# Antibody Fv replacements against an RNA-binding S4 domain-containing protein

The target was an RNA-binding S4 domain-containing protein from Sphingorhabdus sp.

Target sequence: MRIDKLLFFLRFAKSRTLAQVWAESGHIRVNSRRVEKASLSIAIGDVITLPKGDAVVTFKLMSMPVRRGPACEAGLCYQLMD

Starting Fv, numbered sequentially along each chain: VH: EVQLQQSGPELVQPGASVKISCKTSGYPFGYLDYHWVKQSHGKSLEWIGGINLVEDTISYKQSFKDKATLTVDKSSSTAYMELNSLTSEDSAVYYCATLLFDYWGQGTLVTVSA VL: DILLTQSPAILSVSPGERVSFSCRASQSVNTSFHWFQQRINGSPRLLIEYASFLGSGIPSRFSGSGSGTDFTLTINSVESEDIADYYCQQGFNGQRTFGSGTKLEIK

Here is the predicted structure of the unmutated complex.
């Protein structure tokens, strides 16, 4: 799944357009590498790091979301890391 | 590919106002954050304030609230900072920065001469 | 206001040496902490964001660590191009503060 679609489905971005623009900002990292393209493919087990508010959020993708569902459904797809 | 171009140097009299521009290319304008930073000669960096276009918020450092006014013009992809009631203490280089300080303008020298 | 205390004011080292820059915040800023380089006559350049993440195009000899109040920037093997001033910045609660800077000199 594309990183921009993933961010939208997991509810880290509130719109598809914001997810795409944010993924191309250079401040999101996948497996410690800066994301350059919003089309970057994400696999289960990948570690994503992104700015949120005053801090950074890091998570491991545990399963692939099939839609933008409610927050509890999205939360089952990933594991927060410190 | 993201580039910031600031307006040129300003030589102004005490009591005047100046408006510095920061034009951005290479990223969608409505998704930028802008920050303005003062650096007096031989001194440290001082944050003045910022605009977040995603959150639609403006913040100022308290000491600059009555000195600086931050605005944007979407049609020209340009951010502005206006400094009012200039004194010699306002003589400095002023920077704009965007995308969480990842990109910086070249700086604008403001000289307030008596 | 959150104050940032950088130490020392000047570091003087030989090429190839490891060097560390220290910055302390007057209260916890979690990981909302960043490092900048400024060469003579240049604009500031982002080195490290969120305490430990490299900025765009920053060489791997740079690293950052810390959380809360105590933060460190490290250059593993100093090169002549690293001659610059180094500034810490905090961004907690939408406000920004810079440290007073540390000048790096090469012997």
């Amino acid at each position: 799944m594309r990183i921009d679609k993933l961010l939208f489905f997991l509810r880290f971005a509130k719109s598809r357009t914001l997810a795409q623009v944010w993924a191309e900002s250079g401040h999101i990292r996948v497996n410690s590498r800066r994301v350059e393209k919003a089309s970057l493919s994400i696999a289960i087990g990948d570690v994503i790091t992104l700015p949120k508010g005053d801090a950074v959020v890091t998570f491991k993708l545990m399963s692939m979301p099939v839609r933008r569902g409610p927050a509890c459904e999205a939360g089952l797809c990933y594991q927060l890391m410190d | 590919e993201v580039q910031l171009q600031q307006s040129g140097p300003e030589l102004v009299q005490p009591g005047a106002s100046v408006k510095i521009s920061c034009k951005t290319s290479g990223y969608p304008f409505g998704y930028l954050d802008y920050h303005w930073v003062k650096q007096s000669h031989g001194k440290s960096l001082e944050w003045i304030g910022g605009i977040n276009l995603v959150e639609d918020t403006i913040s100022y450092k308290q000491s600059f609230k009555d000195k600086a006014t931050l605005t944007v013009d979407k049609s020209s992809s340009t951010a502005y900072m206006e400094l009012n009631s200039l004194t010699s203490e306002d003589s400095a280089v002023y920077y704009c920065a965007t995308l969480l300080f990842d990109y910086w303008g070249q700086g604008t020298l403001v000289t307030v001469s008596a | 206001d959150i104050l940032l205390t950088q130490s020392p004011a000047i570091l003087s080292v030989s090429p190839g040496e490891r060097v560390s820059f220290s910055c302390r915040a007057s209260q916890s800023v979690n990981t909302s902490f960043h490092w900048f380089q400024q060469r003579i006559n240049g604009s500031p350049r982002l080195l490290i964001e969120y305490a430990s993440f490299l900025g765009s195009g920053i060489p791997s000899r740079f690293s950052g660590s810390g959380s809360g109040t105590d933060f460190t920037l490290t250059i593993n093997s100093v090169e002549s191009e690293d001659i610059a001033d180094y500034y810490c910045q905090q961004g907690f609660n939408g406000q920004r503060t810079f440290g007073s800077g540390t000048k790096l000199e090469i012997k």

Every complex described here was modelled, and every binding outcome was computed rather than measured.

## Light-chain E49P/F53E/S56P

Light-chain framework E49 hydrogen-bonded to target H27 and formed salt bridges with R29 and R34. In CDR-L2, F53 lay against target R29, T49 and V56, while S56 grazed R34. Predicted affinity was far lower than for the starting design, the first reference. The mutant could not be placed reliably. Losing the salt bridges may have mattered, but the replacements were not separated.

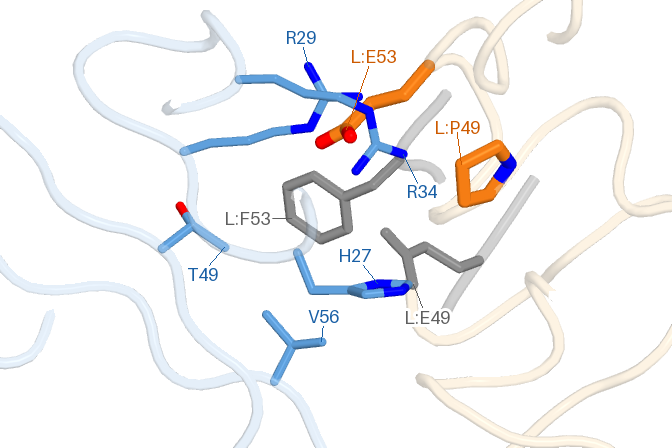
Light-chain E49P and F53E near target H27, R29 and R34, with old side chains gray, new ones orange and target residues blue. Dashes in these pictures mark polar contacts in a single prediction; a bond that most other predictions lack is treated as absent in the text.

## Heavy-chain L100V

L100, in CDR-H3, rested against target H27 and P51. Valine brought a large predicted loss. No dependable pose emerged; the shorter side chain may have failed to reach those rings.

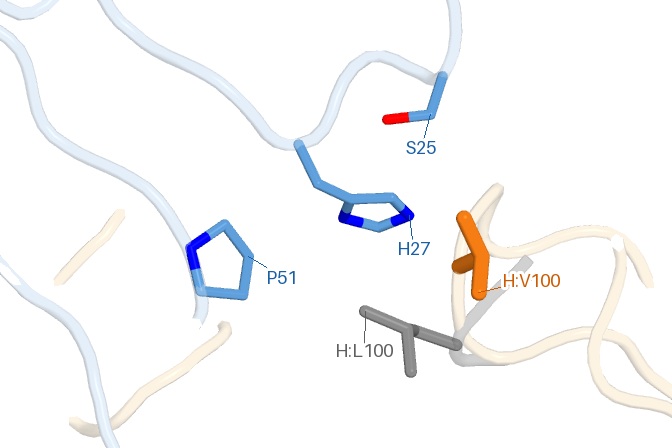
Heavy-chain L100V, overlaid on the reference pose, with target H27 and P51.

## Light-chain S32T

S32, in CDR-L1, touched target D54. Threonine was strongly disfavored by the calculation. The binding geometry became uncertain, leaving it unclear whether the extra methyl group caused crowding.

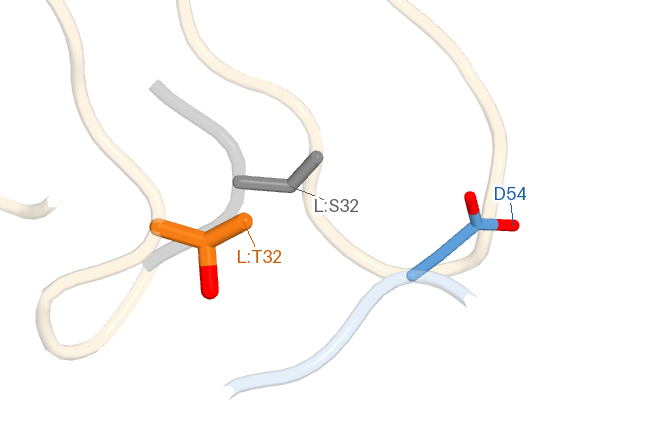
Light-chain S32T beside target D54.

## Heavy-chain Y27W/Y31S and light-chain F92M

In CDR-H1, Y27 contacted target V21 and S25 and hydrogen-bonded to the V21 backbone, while Y31 covered L18 and V21. F92, in CDR-L3, met target D54. Predicted affinity was higher, and this mutant became the reference.

Heavy-chain W27 now lay against target E24 and S25, S31 had no lasting contact, and light-chain M92 only brushed D54. Heavy-chain P28 left target V21, but L32 reached it, and heavy-chain F29 gained target Q20 and E24. CDR-H1 seemed to fit the target helix better, though no single replacement could be credited.

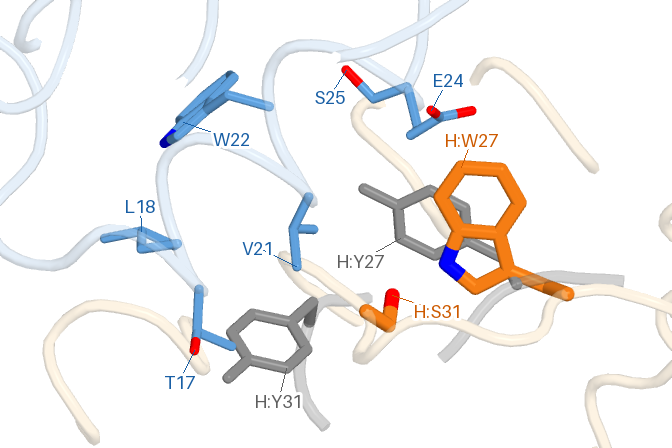
Heavy-chain Y27W and Y31S with target L18, V21, E24 and S25.

## Heavy-chain G30V and light-chain S56R/G91D

Heavy-chain G30 and light-chain S56 and G91 made only glancing contact with target V21, R34 and D54, respectively. The modelled interaction got much weaker. No trustworthy pose was found. Valine might have strained CDR-H1, or aspartate might have repelled target D54.

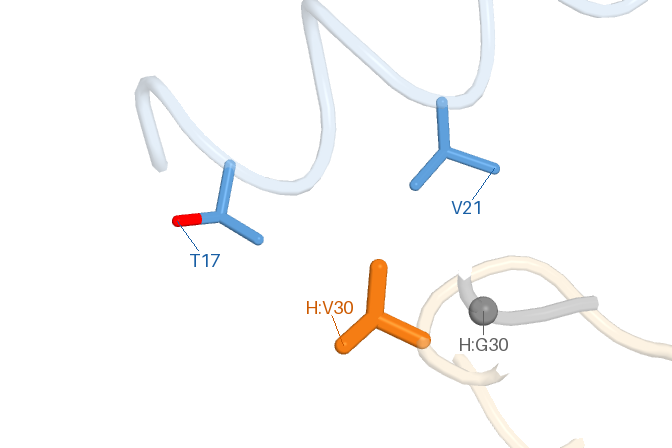
Heavy-chain G30V, overlaid on the reference pose, with target T17 and V21.

## Heavy-chain L99R

The backbone of L99, in CDR-H3, hydrogen-bonded to target H27. Arginine was predicted to be very harmful. It leaned on target W22 and lost the backbone bond, although heavy-chain D102 gained a bond to H27. Heavy-chain W27, F29 and L32 each lost a helix contact, suggesting that the long, charged side chain displaced CDR-H1.

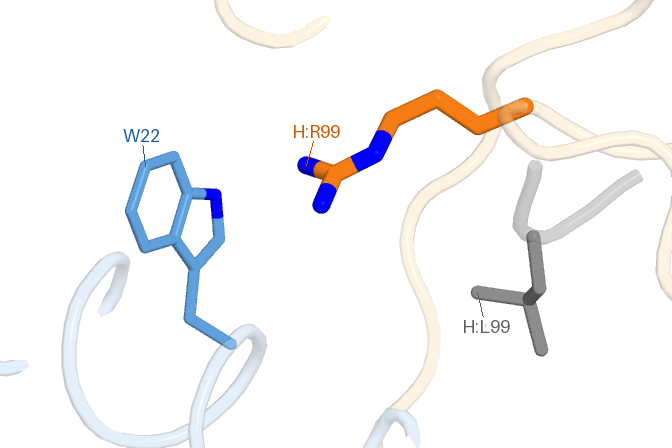
Heavy-chain L99R beside target W22.

## Heavy-chain D102P

D102, in CDR-H3, touched target H27 and formed a salt bridge with R34. Predicted affinity was far lower with proline. The complex could not be modelled reliably; proline removed the charge and may also have distorted the loop.

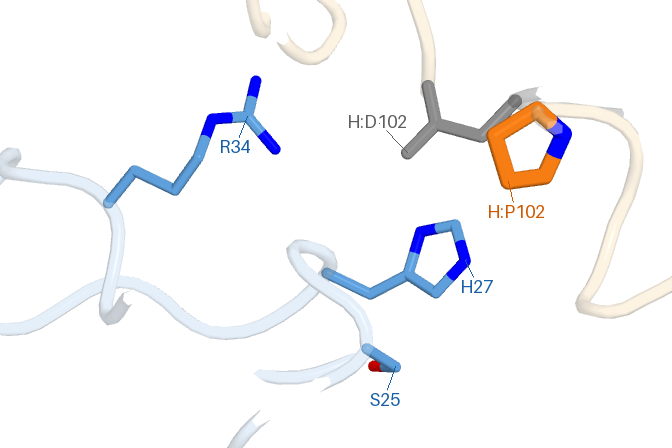
Heavy-chain D102P with target H27 and R34.

## Heavy-chain L32F

L32, in CDR-H1, nestled against target V21 and W22. Phenylalanine was predicted to be harmless but no better, so the reference kept leucine. The ring preserved both contacts and added target S25, while heavy-chain F29 gained V21. This hydrophobic patch apparently had room for either side chain.

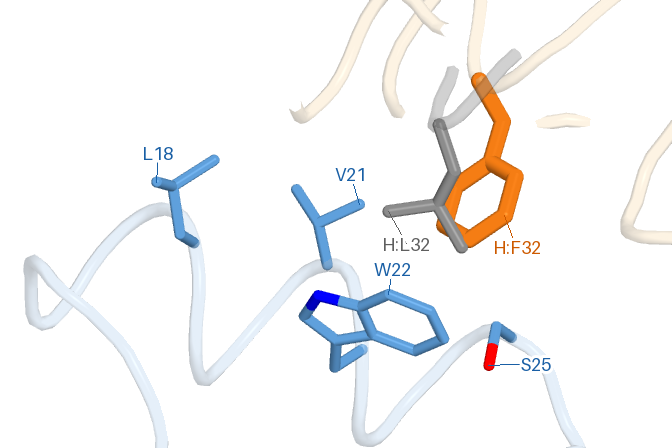
Heavy-chain L32F with target V21, W22 and S25.

## Light-chain F53W

F53 lay across target R29 and T49. The calculation strongly disfavored tryptophan. It kept both contacts and added target V56, but light-chain E49 lost its salt bridge to R29. The larger ring probably disturbed that pairing.

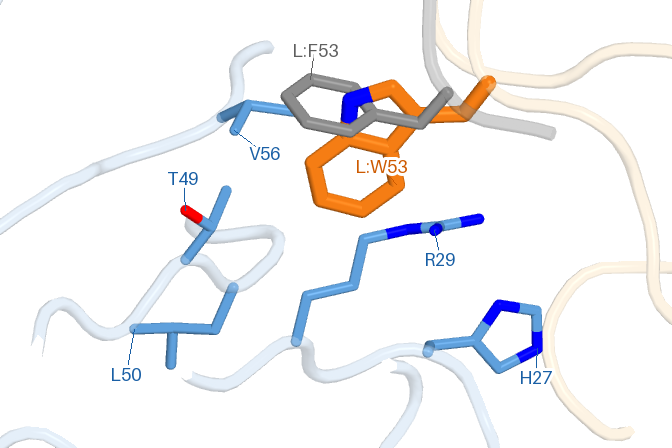
Light-chain F53W with target R29, T49 and V56.

## Heavy-chain V54Q/D102S and light-chain F53D

Heavy-chain V54, in CDR-H2, touched target L18 and bonded through its backbone to K14. Heavy-chain D102 engaged target H27 and R34, and light-chain F53 covered target R29 and T49. Together the replacements gave a large predicted loss.

Heavy-chain Q54 kept the old contacts and hydrogen-bonded to target W22, S102 bonded to H27, and light-chain D53 merely skimmed V56. Heavy-chain W27 left target S25. The salt bridges from heavy-chain 102 to target R34 and light-chain E49 to target R29 both vanished, which plausibly outweighed the new hydrogen bonds.

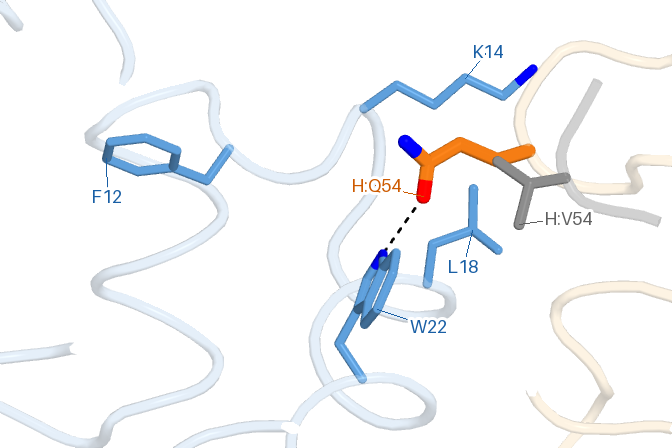
Heavy-chain V54Q with target K14, L18 and W22.

## Heavy-chain L32V

L32 spanned target V21 and W22. With valine, the modelled interaction got much weaker. Only the W22 contact survived, although heavy-chain F29 picked up target V21. Valine seemed too short to cover the patch.

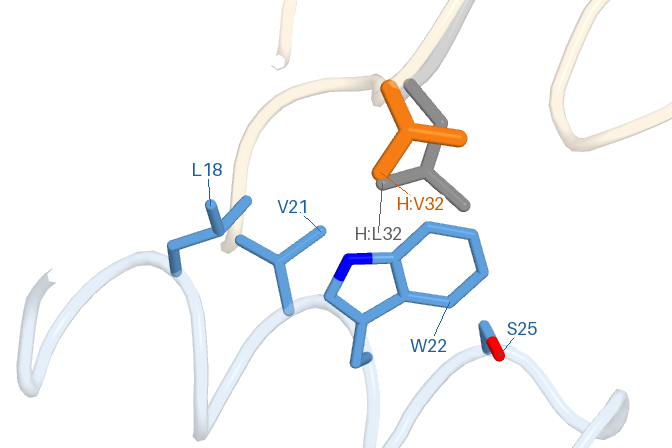
Heavy-chain L32V with target V21 and W22.

## Heavy-chain F29V/L100K/D102T

F29 contacted target Q20 and E24, L100 sat among W22, H27 and P51, and D102 met H27 and R34. Predicted affinity was far lower. The pose was unresolved, and a smaller side chain, a charge among rings or the missing acid could each have contributed.

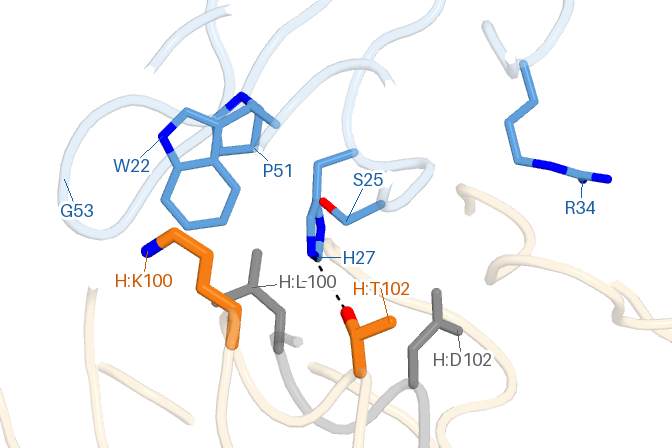
Heavy-chain L100K and D102T with target W22, H27, R34 and P51.

## Heavy-chain L99I

L99 held target H27 through a backbone hydrogen bond. Predicted affinity was essentially unchanged with isoleucine, which was not carried forward. The bond persisted and I99 touched target S25, while heavy-chain F29 reached target V21 and heavy-chain D102 bonded to H27. A similarly sized hydrophobic residue apparently preserved the fit.

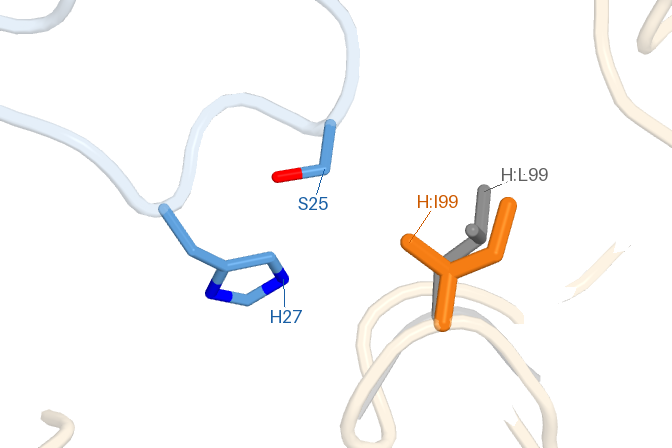
Heavy-chain L99I with target S25 and H27.

## Heavy-chain D102S

D102 lay against target H27 and paired with R34. Serine alone was predicted to be very harmful. It hydrogen-bonded to H27 but could not form the salt bridge. Every mutant lacking this aspartate had fared badly, suggesting that its charge mattered.

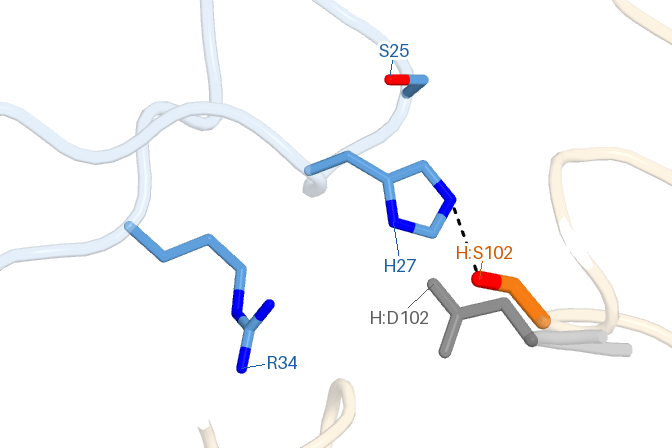
Heavy-chain D102S with target H27 and R34.

## Light-chain S56R

S56 only grazed target R34. Arginine alone produced a predicted gain and was carried into the new reference. It formed a salt bridge with target E36 and hydrogen-bonded to the S25 backbone, which apparently outweighed the like charge of nearby R34. The earlier loss with heavy-chain G30V and light-chain S56R/G91D therefore probably came from one or both glycine replacements.

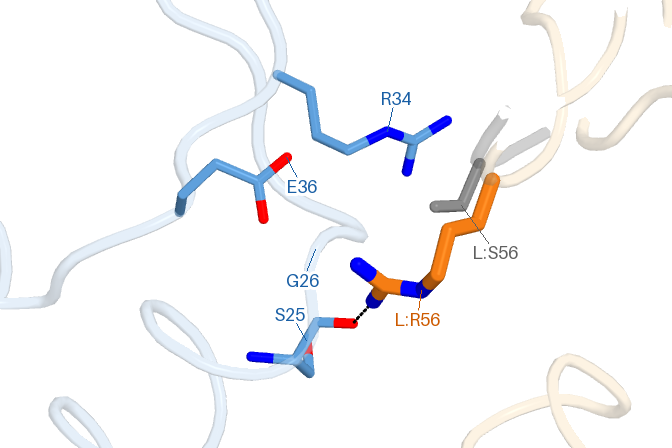
Light-chain S56R with target S25, R34 and E36.

## Heavy-chain L32A

In the updated reference, L32 still covered target V21 and W22. Alanine caused a large predicted loss. It made no steady contact, heavy-chain F29 left target Q20 and E24, and light-chain R56 lost its bond to target S25. Heavy-chain W27 gained target V21, but leucine's bulk seemed necessary to seat the loop.

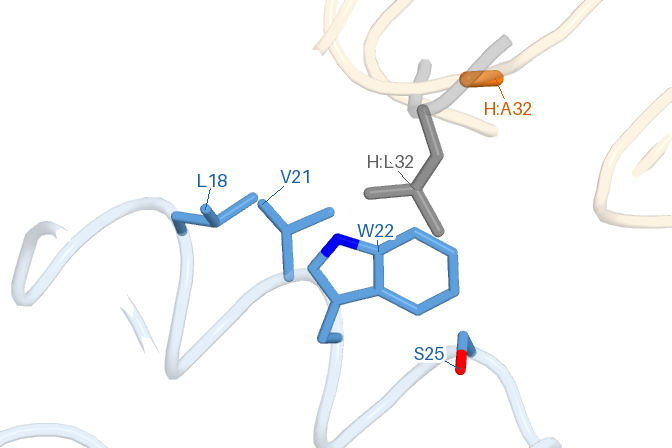
Heavy-chain L32A with target V21 and W22.

## Heavy-chain L32N

Asparagine put a polar group where L32 met target V21 and W22. The calculation strongly disfavored it. N32 held no persistent contact; heavy-chain W27 again gained target V21, and heavy-chain F29 lost Q20 and E24. Heavy-chain E55 also lost its salt bridge to target K14. A small amide was probably a poor match for this nonpolar patch.

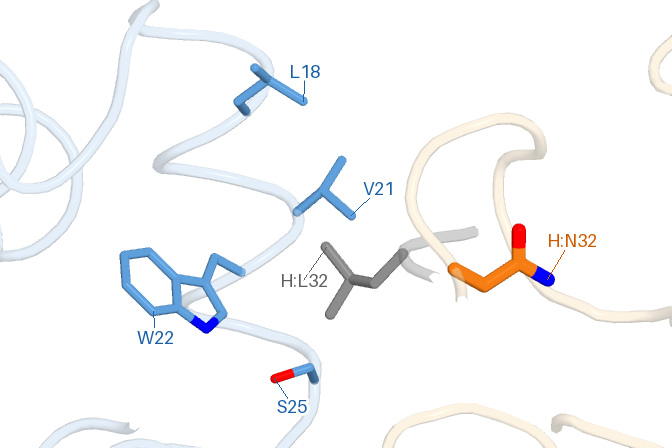
Heavy-chain L32N with target V21 and W22.

## Heavy-chain W27Y and light-chain Y50I/F53Q

Heavy-chain W27 rested on target E24 and S25. In CDR-L2, Y50 covered target P51, A55 and V56, and F53 covered R29 and T49. The modelled interaction got much weaker. No reliable pose remained; reduced aromatic surface was a possible cause, but the replacements could not be judged individually.

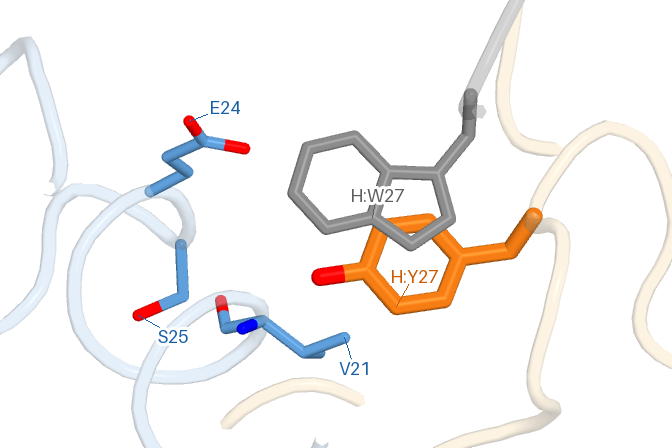
Heavy-chain W27Y with target V21, E24 and S25.

## Heavy-chain Y27W/Y31S and light-chain S56R/F92M

The best design carried these replacements. Its predicted affinity was far higher than that of the starting Fv, and its interface was modelled with confidence.

Final sequence: VH: EVQLQQSGPELVQPGASVKISCKTSGWPFGSLDYHWVKQSHGKSLEWIGGINLVEDTISYKQSFKDKATLTVDKSSSTAYMELNSLTSEDSAVYYCATLLFDYWGQGTLVTVSA VL: DILLTQSPAILSVSPGERVSFSCRASQSVNTSFHWFQQRINGSPRLLIEYASFLGRGIPSRFSGSGSGTDFTLTINSVESEDIADYYCQQGMNGQRTFGSGTKLEIK

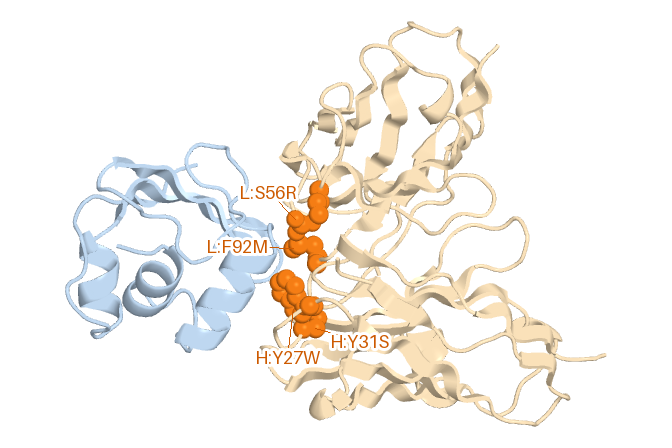
The final complex, with the target pale blue, the binder pale orange and side chains differing from the start as orange spheres.

On the target helix, the predictions favored a large hydrophobic residue at heavy-chain 32, leucine or phenylalanine, over target V21 and W22. Heavy-chain W27 and F29 covered the adjoining surface, although neither was tested alone. Around target H27 and P51, the calculation preferred leucine or isoleucine at heavy-chain 99 and leucine at 100.

Near target R29 and R34, the favored designs kept the acids at light-chain 49 and heavy-chain 102, although the latter's salt bridge was absent from the final model. Arginine at light-chain 56, reaching target E36, was the only replacement predicted to help by itself. Light-chain Y50 and F53 supplied aromatic cover around target P51 and T49, and light-chain 32 favored serine over threonine beside target D54.

The predictions argued against short or polar residues at heavy-chain 32, arginine at 99, valine at 100, loss of the acid at 102, and tryptophan at light-chain 53. Added contacts did not bring a predicted gain when they came at the cost of an existing salt bridge.